Reading an antibody interface one side chain at a time

A single phenylalanine stands out at this site, among short helices, strands and loops made largely of small and aliphatic residues. The target is the type I secretion C-terminal target domain (VC_A0849 subclass) from Ruegeria marina, possibly one domain of a longer protein, and the binder is an antibody Fv. All complexes here are models, and every binding outcome is a prediction drawn from them.

Target sequence: MYAGPGADVIVFSQGTDTALFFSTAFDQIDLSGVAEITDFADLSANHLADVGGNAVITDGLGNSLTISGVLSAALTADDFIF

Starting binder: VH: EVQLQQSGTVLARPGASVKMSCEASGYTFKNLNIHWVKQRPGQGLEWIGAILAQIDLISYIQKFKGKAKLTAVTSTTSVYMELSSLTNEDSAVYYCTLVRSKEYDYYWGQGTLVTVSA VL: EIVLTQSPVTLSVTPGDSVSLSCRASRDVSKYLHWFQQTSHESPRLLIKYASELASGIPSRFSGSGSGTDFTLSINSVETEDFGMYFCQQVGGEDYTFGGGTKLEIK

Modelled complex:
Amino acid sequence: MYAGPGADVIVFSQGTDTALFFSTAFDQIDLSGVAEITDFADLSANHLADVGGNAVITDGLGNSLTISGVLSAALTADDFIF
Amino acid sequence: EVQLQQSGTVLARPGASVKMSCEASGYTFKNLNIHWVKQRPGQGLEWIGAILAQIDLISYIQKFKGKAKLTAVTSTTSVYMELSSLTNEDSAVYYCTLVRSKEYDYYWGQGTLVTVSA
Amino acid sequence: EIVLTQSPVTLSVTPGDSVSLSCRASRDVSKYLHWFQQTSHESPRLLIKYASELASGIPSRFSGSGSGTDFTLSINSVETEDFGMYFCQQVGGEDYTFGGGTKLEIK
């Protein structure tokens, strides 16, 4: 998955996915379709990890989204749609 | 309360392999991110690598590629580290630690002592 | 590999003294630097996260400052339980590295 110029919304989907060129200033990740992740506090505590210099979101069902080149510390609630 | 229980002391000969375990409890483990750290006697800490157990996503520092192998079982409450081709430089305490990356909370195991001698 | 250099190697003080420990990174790690304490032969304990945030349960006499390449851990009025080893760790790269440590010992 590629985040282009402008404000993009990346939808969390099934499988093992990677978002390239994600901008915390302009882009968002849509988790609204993911019942396993309820809010930013739940995401931060239970569904977010840094591996190999990248933030990785997991749903607990084997699906993941790697945000290339972005550390979890740089992510805030504004980067997500629940 | 989160607790990490590590396997017991290992006495090994050069050239052998050892596999040690780290079992997490006291937390709902939707996201088990386990890091491994080496500490030789009287020395500092060395980061080895990490495993995000639920999706088997693994990272190693270059020094430990081919030396260490991280695995997890399908239950995702336990992770393992195997060290191969042991030398006396591998004699150390090995810690596992659970890391919640955004919150950056560290929960440490008690360590596994590995002693390699002829 | 990002190299962390800690200084001094050893610091001898009397309880009640205030001290500062230095960690210098070989390249810019922004605020992605943590400090750990290891007393006795126990597992390390997180003191400071992201250069300056006090970790949960850590006394307010500990504080951290810096960004980029130069970082400082400060202990205001050292207590007897503070003697031991202090390590910095960078988490801004693909892999993590630790500094060589500073030993805080009783004078």

Binder residues carry H: for the heavy chain or L: for the light chain, while target residues have no prefix. Numbering runs sequentially along each chain. Each mutant is built on and compared with the baseline, the best design so far.

We begin in CDR-H3 with H:K102->Y and H:E103->F. The lysine lies against target F40, S44, L48 and S72 and hydrogen bonds to the backbone of A73 and L75, while the glutamate grazes S44. The predicted effect is positive, and the pair enters the baseline. H:Y102 gives up those side-chain bonds but keeps the packing and a bond from its own backbone to S72, and also reaches A73. H:F103 rests on S44 and A45. Aromatic rings probably suit this uncharged surface better than charges do, though we cannot divide the credit.

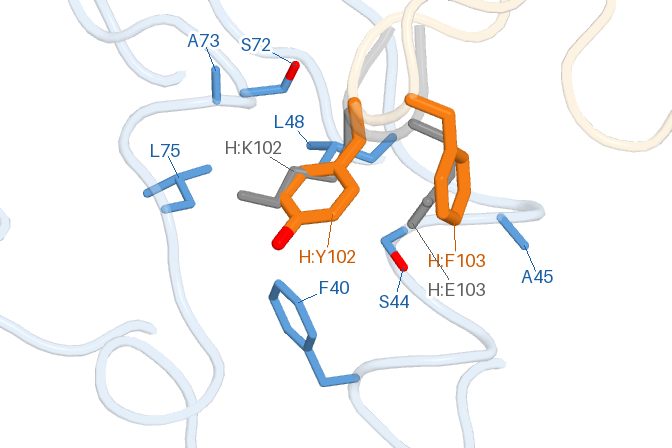
H:K102->Y and H:E103->F near F40, S44, A45, L48 and S72, with old side chains gray, new ones orange and target residues blue. Only one of the repeated predictions is pictured each time, with dashes for its possible hydrogen bonds; only those that persist from model to model count as bonds in the text.

In CDR-H2, H:S59->A removes a hydroxyl from a residue that only brushes V51 and G52. Predicted binding is about the same, so the baseline stays. Alanine makes the same faint contact, suggesting that the hydroxyl contributes little.

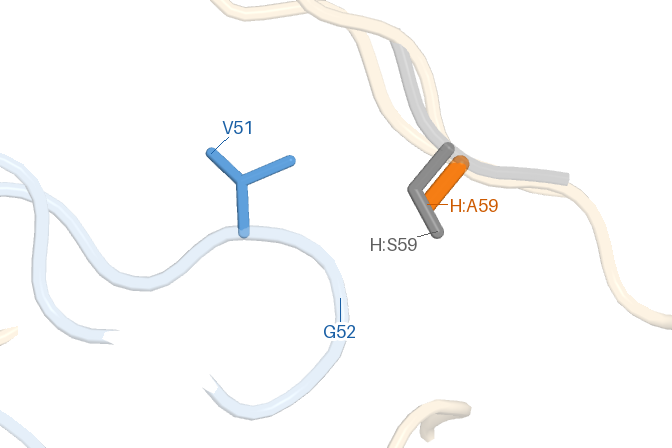
H:S59->A beside V51 and G52.

Now take H:N33->W with H:L52->I. The asparagine, in CDR-H1, sits on A49, and the leucine, in CDR-H2, covers A49, V51 and V56. This mutant is computed to be strongly unfavorable. Isoleucine keeps the leucine's partners and tryptophan adds D50, but the hydrogen bonds from H:N31 to T58 and from H:S101 to the D50 backbone vanish, despite new ones elsewhere. The bulky ring or the altered branching may shift how the loops sit on the strands.

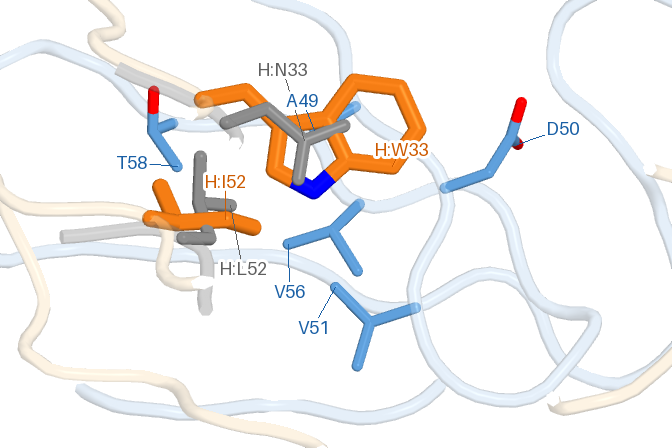
H:N33->W and H:L52->I with A49, D50, V51 and V56.

The next mutant combines H:N31->H and H:S59->T. H:N31 packs against N46 and H47 and hydrogen bonds to T58, while H:S59 is marginal. The predicted effect is neutral, and neither is kept. Histidine preserves the bond and spreads onto L48, A49 and T58, and threonine stays peripheral. Wider contact does not guarantee a better design.

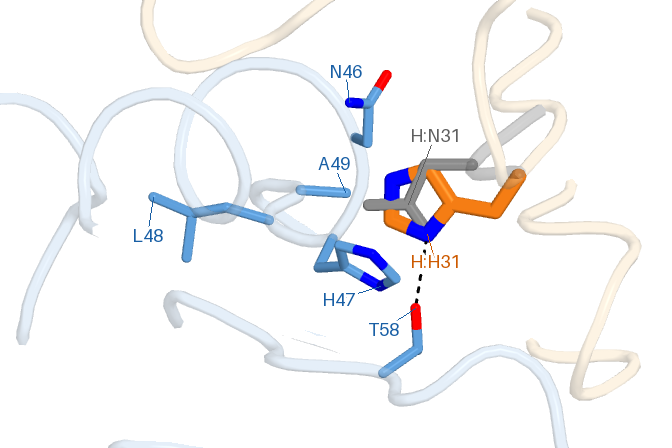
H:N31->H among N46, H47, L48, A49 and T58.

Consider H:L52->R with H:F103->M, replacing the leucine on A49, V51 and V56 and the ring on S44 and A45. Predicted binding is much weaker. The model finds no reliable placement, so there are no new contacts to read. A charge on that nonpolar patch is a plausible cause, but losing the ring may also matter.

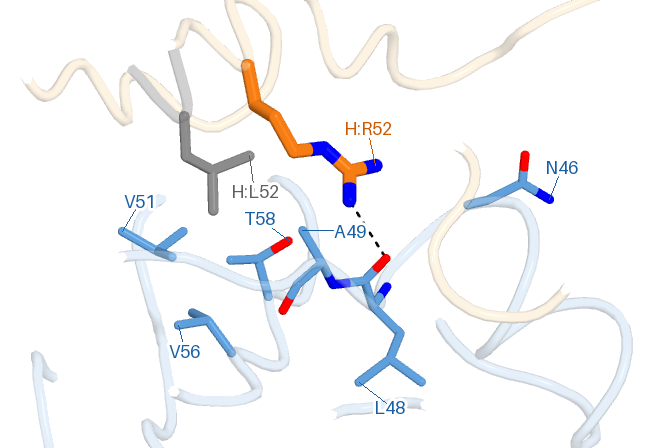
H:L52->R in the region of A49, V51 and V56.

H:N31->I removes the amide that bonds to T58, and its partner mutation, L:G92->F, enlarges a CDR-L3 residue that scarcely meets L71. The computed outcome is essentially unchanged, and the baseline stands. Isoleucine packs on N46, H47 and L48, and the H:K30 backbone gains a bond to N46, but H:I55 loses its packing on T58. The phenylalanine only skims G53 and L71. Gains and losses may cancel.

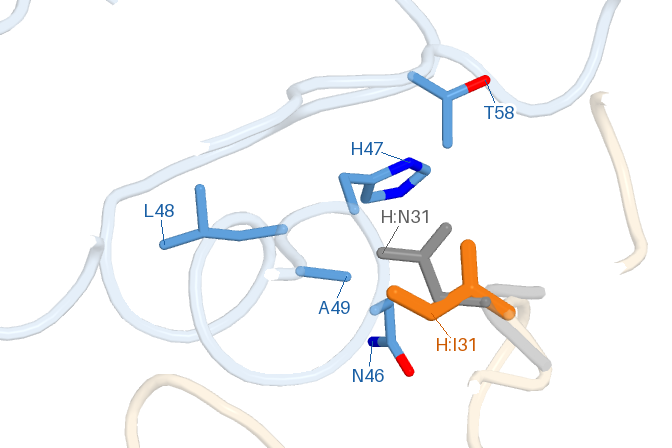
H:N31->I with N46, H47, L48 and T58.

H:L52->S changes only the leucine that covers A49, V51 and V56. The predicted effect is strongly negative. Serine hardly reaches A49 and V51, and H:N31 loses both its H47 contact and its bond to T58. This isolates the position: leucine appears to fill a hydrophobic patch and help seat the neighboring loop.

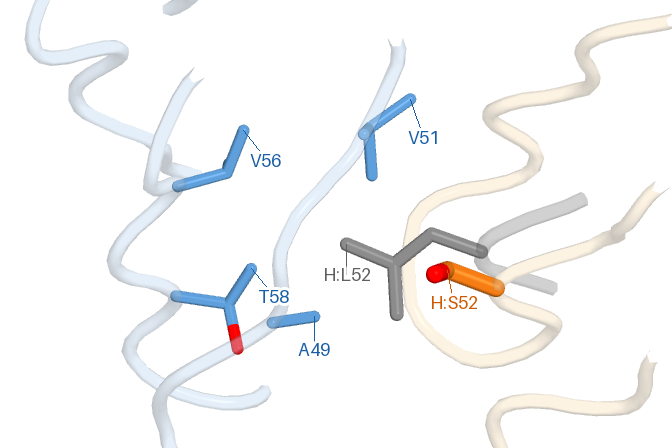
H:L52->S facing A49, V51 and V56.

H:Y27->W alters a CDR-H1 ring in glancing contact with A45 and N46. Predicted binding holds level, and tyrosine stays. Tryptophan makes no lasting target contact, so this position seems to lie outside the working interface.

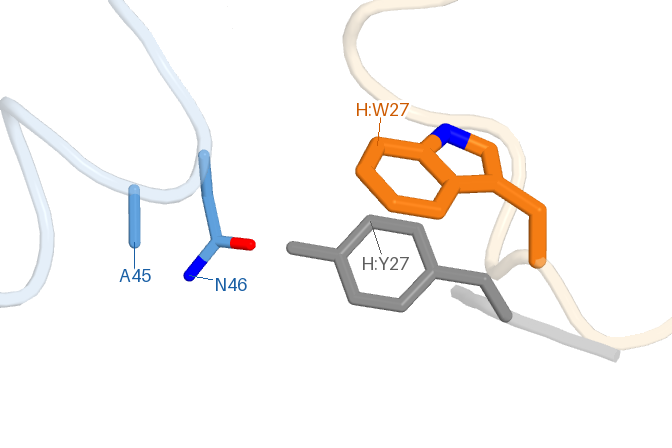
H:Y27->W near A45 and N46.

Next come H:S101->L and L:E94->A. The serine packs on A49 and D50 and hydrogen bonds to the D50 backbone, whereas the glutamate just skirts G52 and G53. The pair is computed to be highly unfavorable. Leucine keeps the packing but cannot make the bond, and alanine rests on G52. Although H:Y27 gains a bond to N46, H:Y102 loses A73 and H:F103 loses S44. Replacing the serine probably unsettles CDR-H3, though the light-chain mutation may contribute.

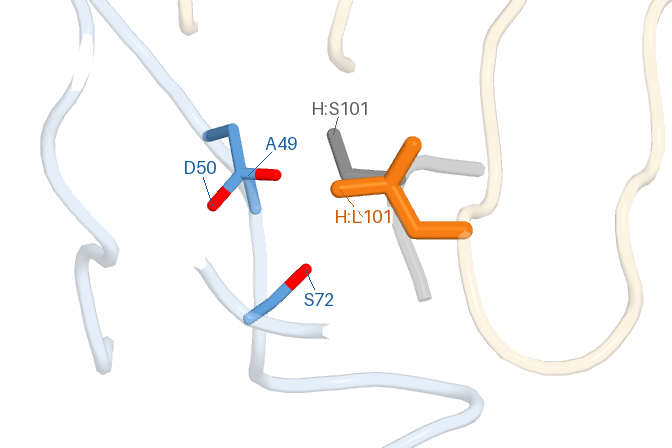
H:S101->L beside A49, D50 and S72.

H:I55->T replaces a side chain resting on T58 and G62, and H:Y104->F trims one that grazes D50. The predicted effect is negligible, and both are dropped. Threonine only brushes T58 and S64, and phenylalanine has no stable contact. Neither original contact looks essential.

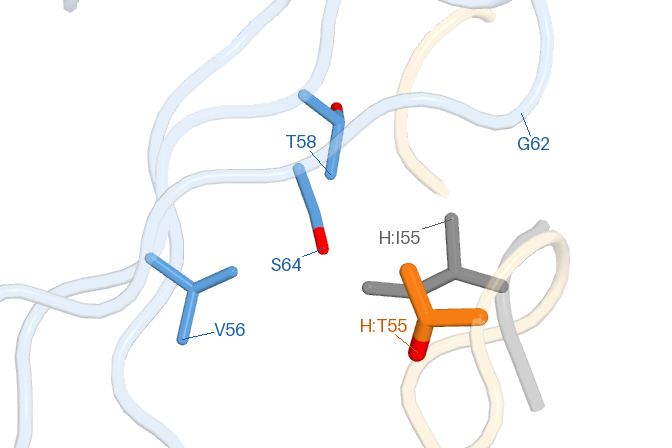
H:I55->T near T58, G62 and S64.

In H:I58->V with H:F103->Y, the isoleucine is barely in reach of V51 and the phenylalanine lies on S44 and A45. Predicted binding is comparable, leaving the baseline in place. Valine remains marginal, while tyrosine keeps the packing and adds a hydrogen bond to S44. Such a bond may merely replace one to water.

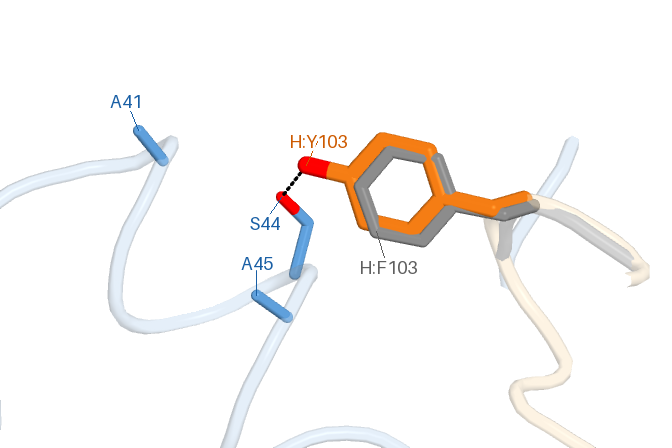
H:F103->Y beside S44 and A45.

H:N33->L changes the asparagine lying on A49. Predicted binding is stronger, and leucine joins the baseline. It still touches only A49, so the contacts alone do not explain the gain. A likely reason is that a nonpolar side chain of similar size suits alanine's methyl group better than an amide, which is costly to strip of water.

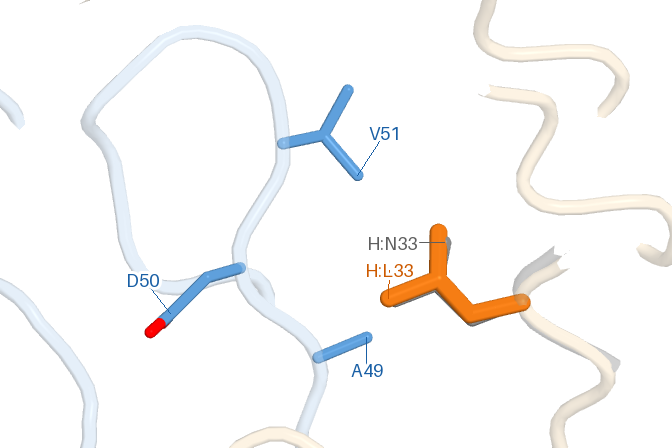
H:N33->L with A49, D50 and V51.

Now H:I55->T is paired with H:S101->V. The isoleucine packs on T58, and the serine contacts A49 and D50 and bonds to the D50 backbone. The predicted effect is negative. Threonine barely meets T58. Valine extends to L48 and S72 but lacks the bond, and H:Y102 loses both its packing and its backbone bond to S72. Since H:I55->T was tolerated in an earlier pair, suspicion falls on valine, which may crowd its neighbor.

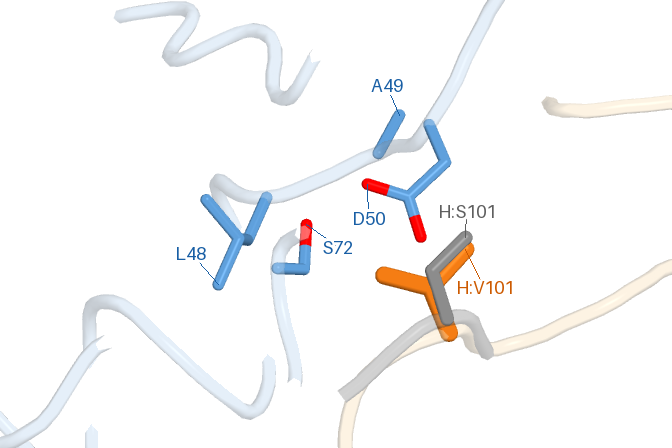
H:S101->V among L48, A49, D50 and S72.

H:N31->I returns, now with H:Y104->G. In this baseline the asparagine packs on N46 and H47 and bonds to T58 and the L48 backbone, while the tyrosine grazes D50. The combination is computed to be favorable and becomes the baseline. Isoleucine trades those bonds for packing on N46, H47 and L48, the H:K30 backbone again bonds to N46, and glycine makes no steady contact. Glycine may relax CDR-H3, or isoleucine may fit better alongside H:L33. The earlier pair containing H:N31->I was neutral, so we cannot credit either mutation alone.

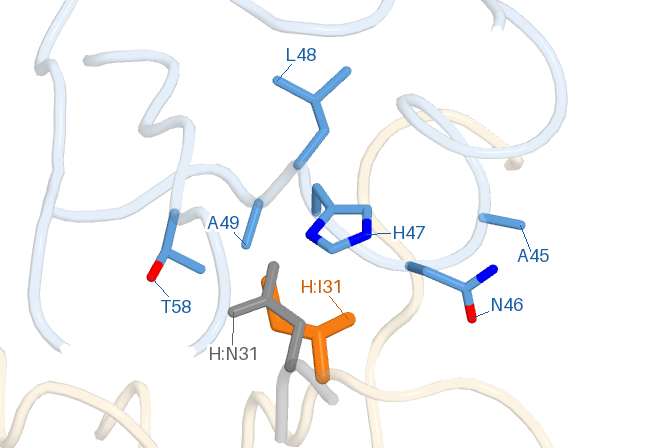
H:N31->I with N46, H47, L48 and T58.

H:I58->F and L:G92->D alter residues on the fringes of V51 and L71, respectively. Predicted binding shows no real change, and neither is adopted. Both contacts remain faint, which probably explains why a ring and a charge are tolerated.

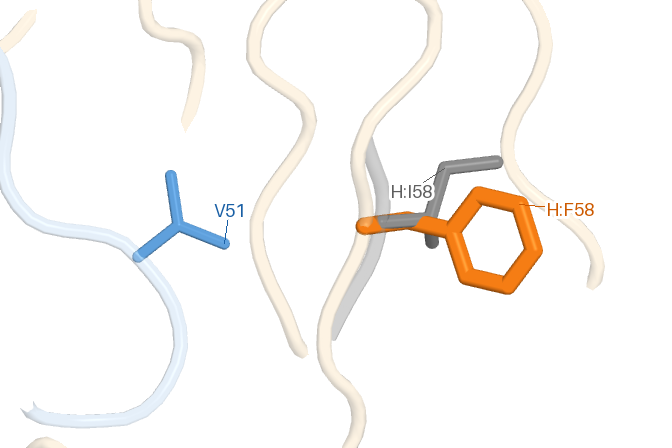
H:I58->F near V51.

H:I58->T revisits the residue grazing V51, together with L:Y50->F in CDR-L2, where tyrosine packs on A73. The predicted effect is neutral, so the baseline is retained. Threonine stays marginal and phenylalanine keeps A73, suggesting that the hydroxyl is dispensable. New bonds from H:R100 and L:Y96 to the backbones of A45 and G53, respectively, bring no evident benefit.

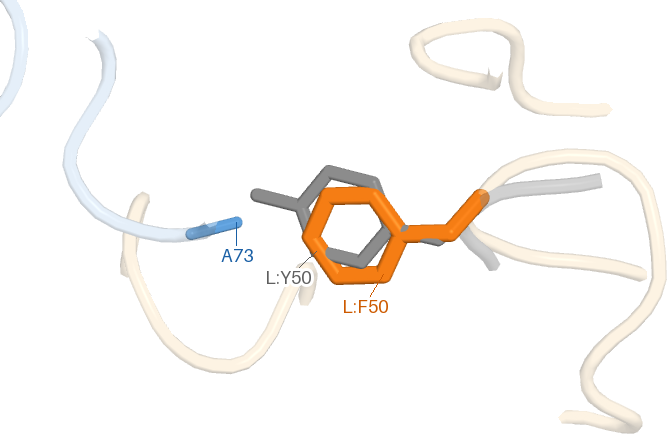
L:Y50->F against A73.

L:K31->S shortens a CDR-L1 residue that brushes A73, and L:D95->F replaces a CDR-L3 residue with no regular target contact. The pair is computed to be neutral and is set aside. Neither new side chain engages the target steadily, and the H:R100 bond to A45 reappears without apparent gain.

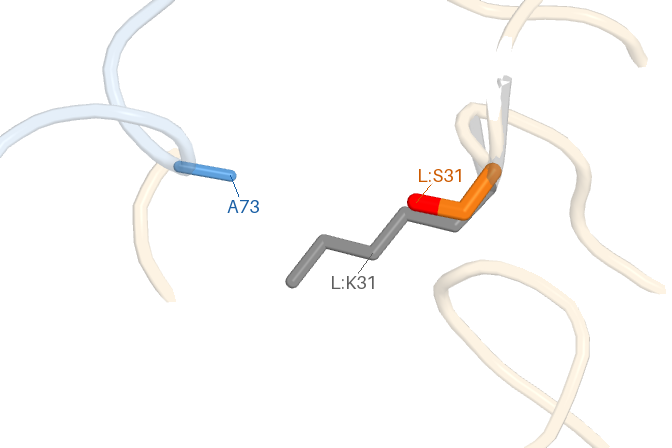
L:K31->S near A73.

L:Y32->W enlarges the CDR-L1 ring that lies on L71. Predicted binding is much the same, and tyrosine remains. Tryptophan also covers A73 and A74, and the contacts do not reveal why this extra coverage brings no gain.

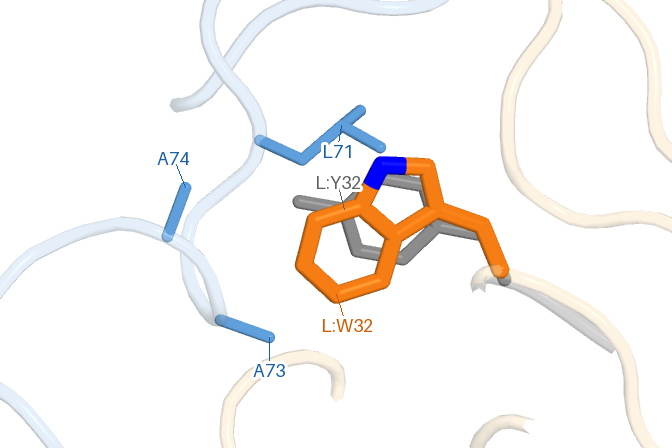
L:Y32->W with L71, A73 and A74.

The best design carries H:N31->I, H:N33->L, H:K102->Y, H:E103->F and H:Y104->G, with the light chain unchanged. Its predicted binding is much stronger than that of the starting design, and its interface is modeled with confidence.

Final binder: VH: EVQLQQSGTVLARPGASVKMSCEASGYTFKILLIHWVKQRPGQGLEWIGAILAQIDLISYIQKFKGKAKLTAVTSTTSVYMELSSLTNEDSAVYYCTLVRSYFGDYYWGQGTLVTVSA VL: EIVLTQSPVTLSVTPGDSVSLSCRASRDVSKYLHWFQQTSHESPRLLIKYASELASGIPSRFSGSGSGTDFTLSINSVETEDFGMYFCQQVGGEDYTFGGGTKLEIK

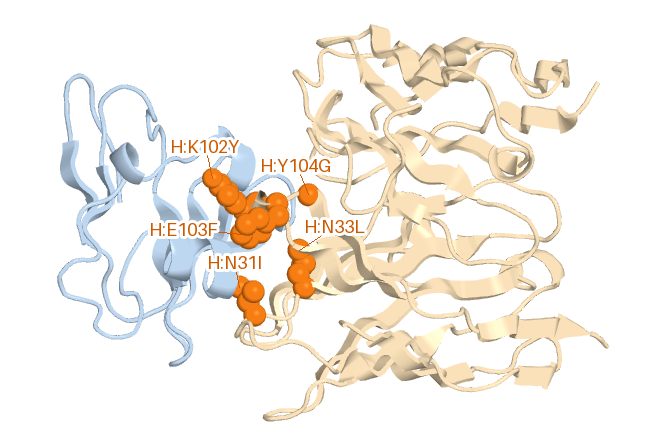
The whole final complex, with the target pale blue, the binder pale orange and side chains that differ from the start as orange spheres.

The predictions favor nonpolar side chains of moderate size over the target's strands: H:L52 on A49, V51 and V56, flanked by H:L33 on A49 and H:L57 on the valines. They favor aromatics on the helices, with H:Y102 against F40, S44, L48, S72 and A73, and phenylalanine or tyrosine at H:103 over S44 and A45. Between these regions they favor small, polar H:S101, bonded to the D50 backbone. H:I31 on N46, H47 and L48 is favored in combination with H:G104, and light-chain rings at L:32 and L:50 cover L71 and A73 with some latitude.

The predictions argue against serine at H:52 and, less directly because the mutations came in pairs, against arginine or isoleucine there, tryptophan at H:33 and larger hydrophobic residues at H:101. They offer little reward for changing fringe positions such as H:27, H:58, H:59 and L:92.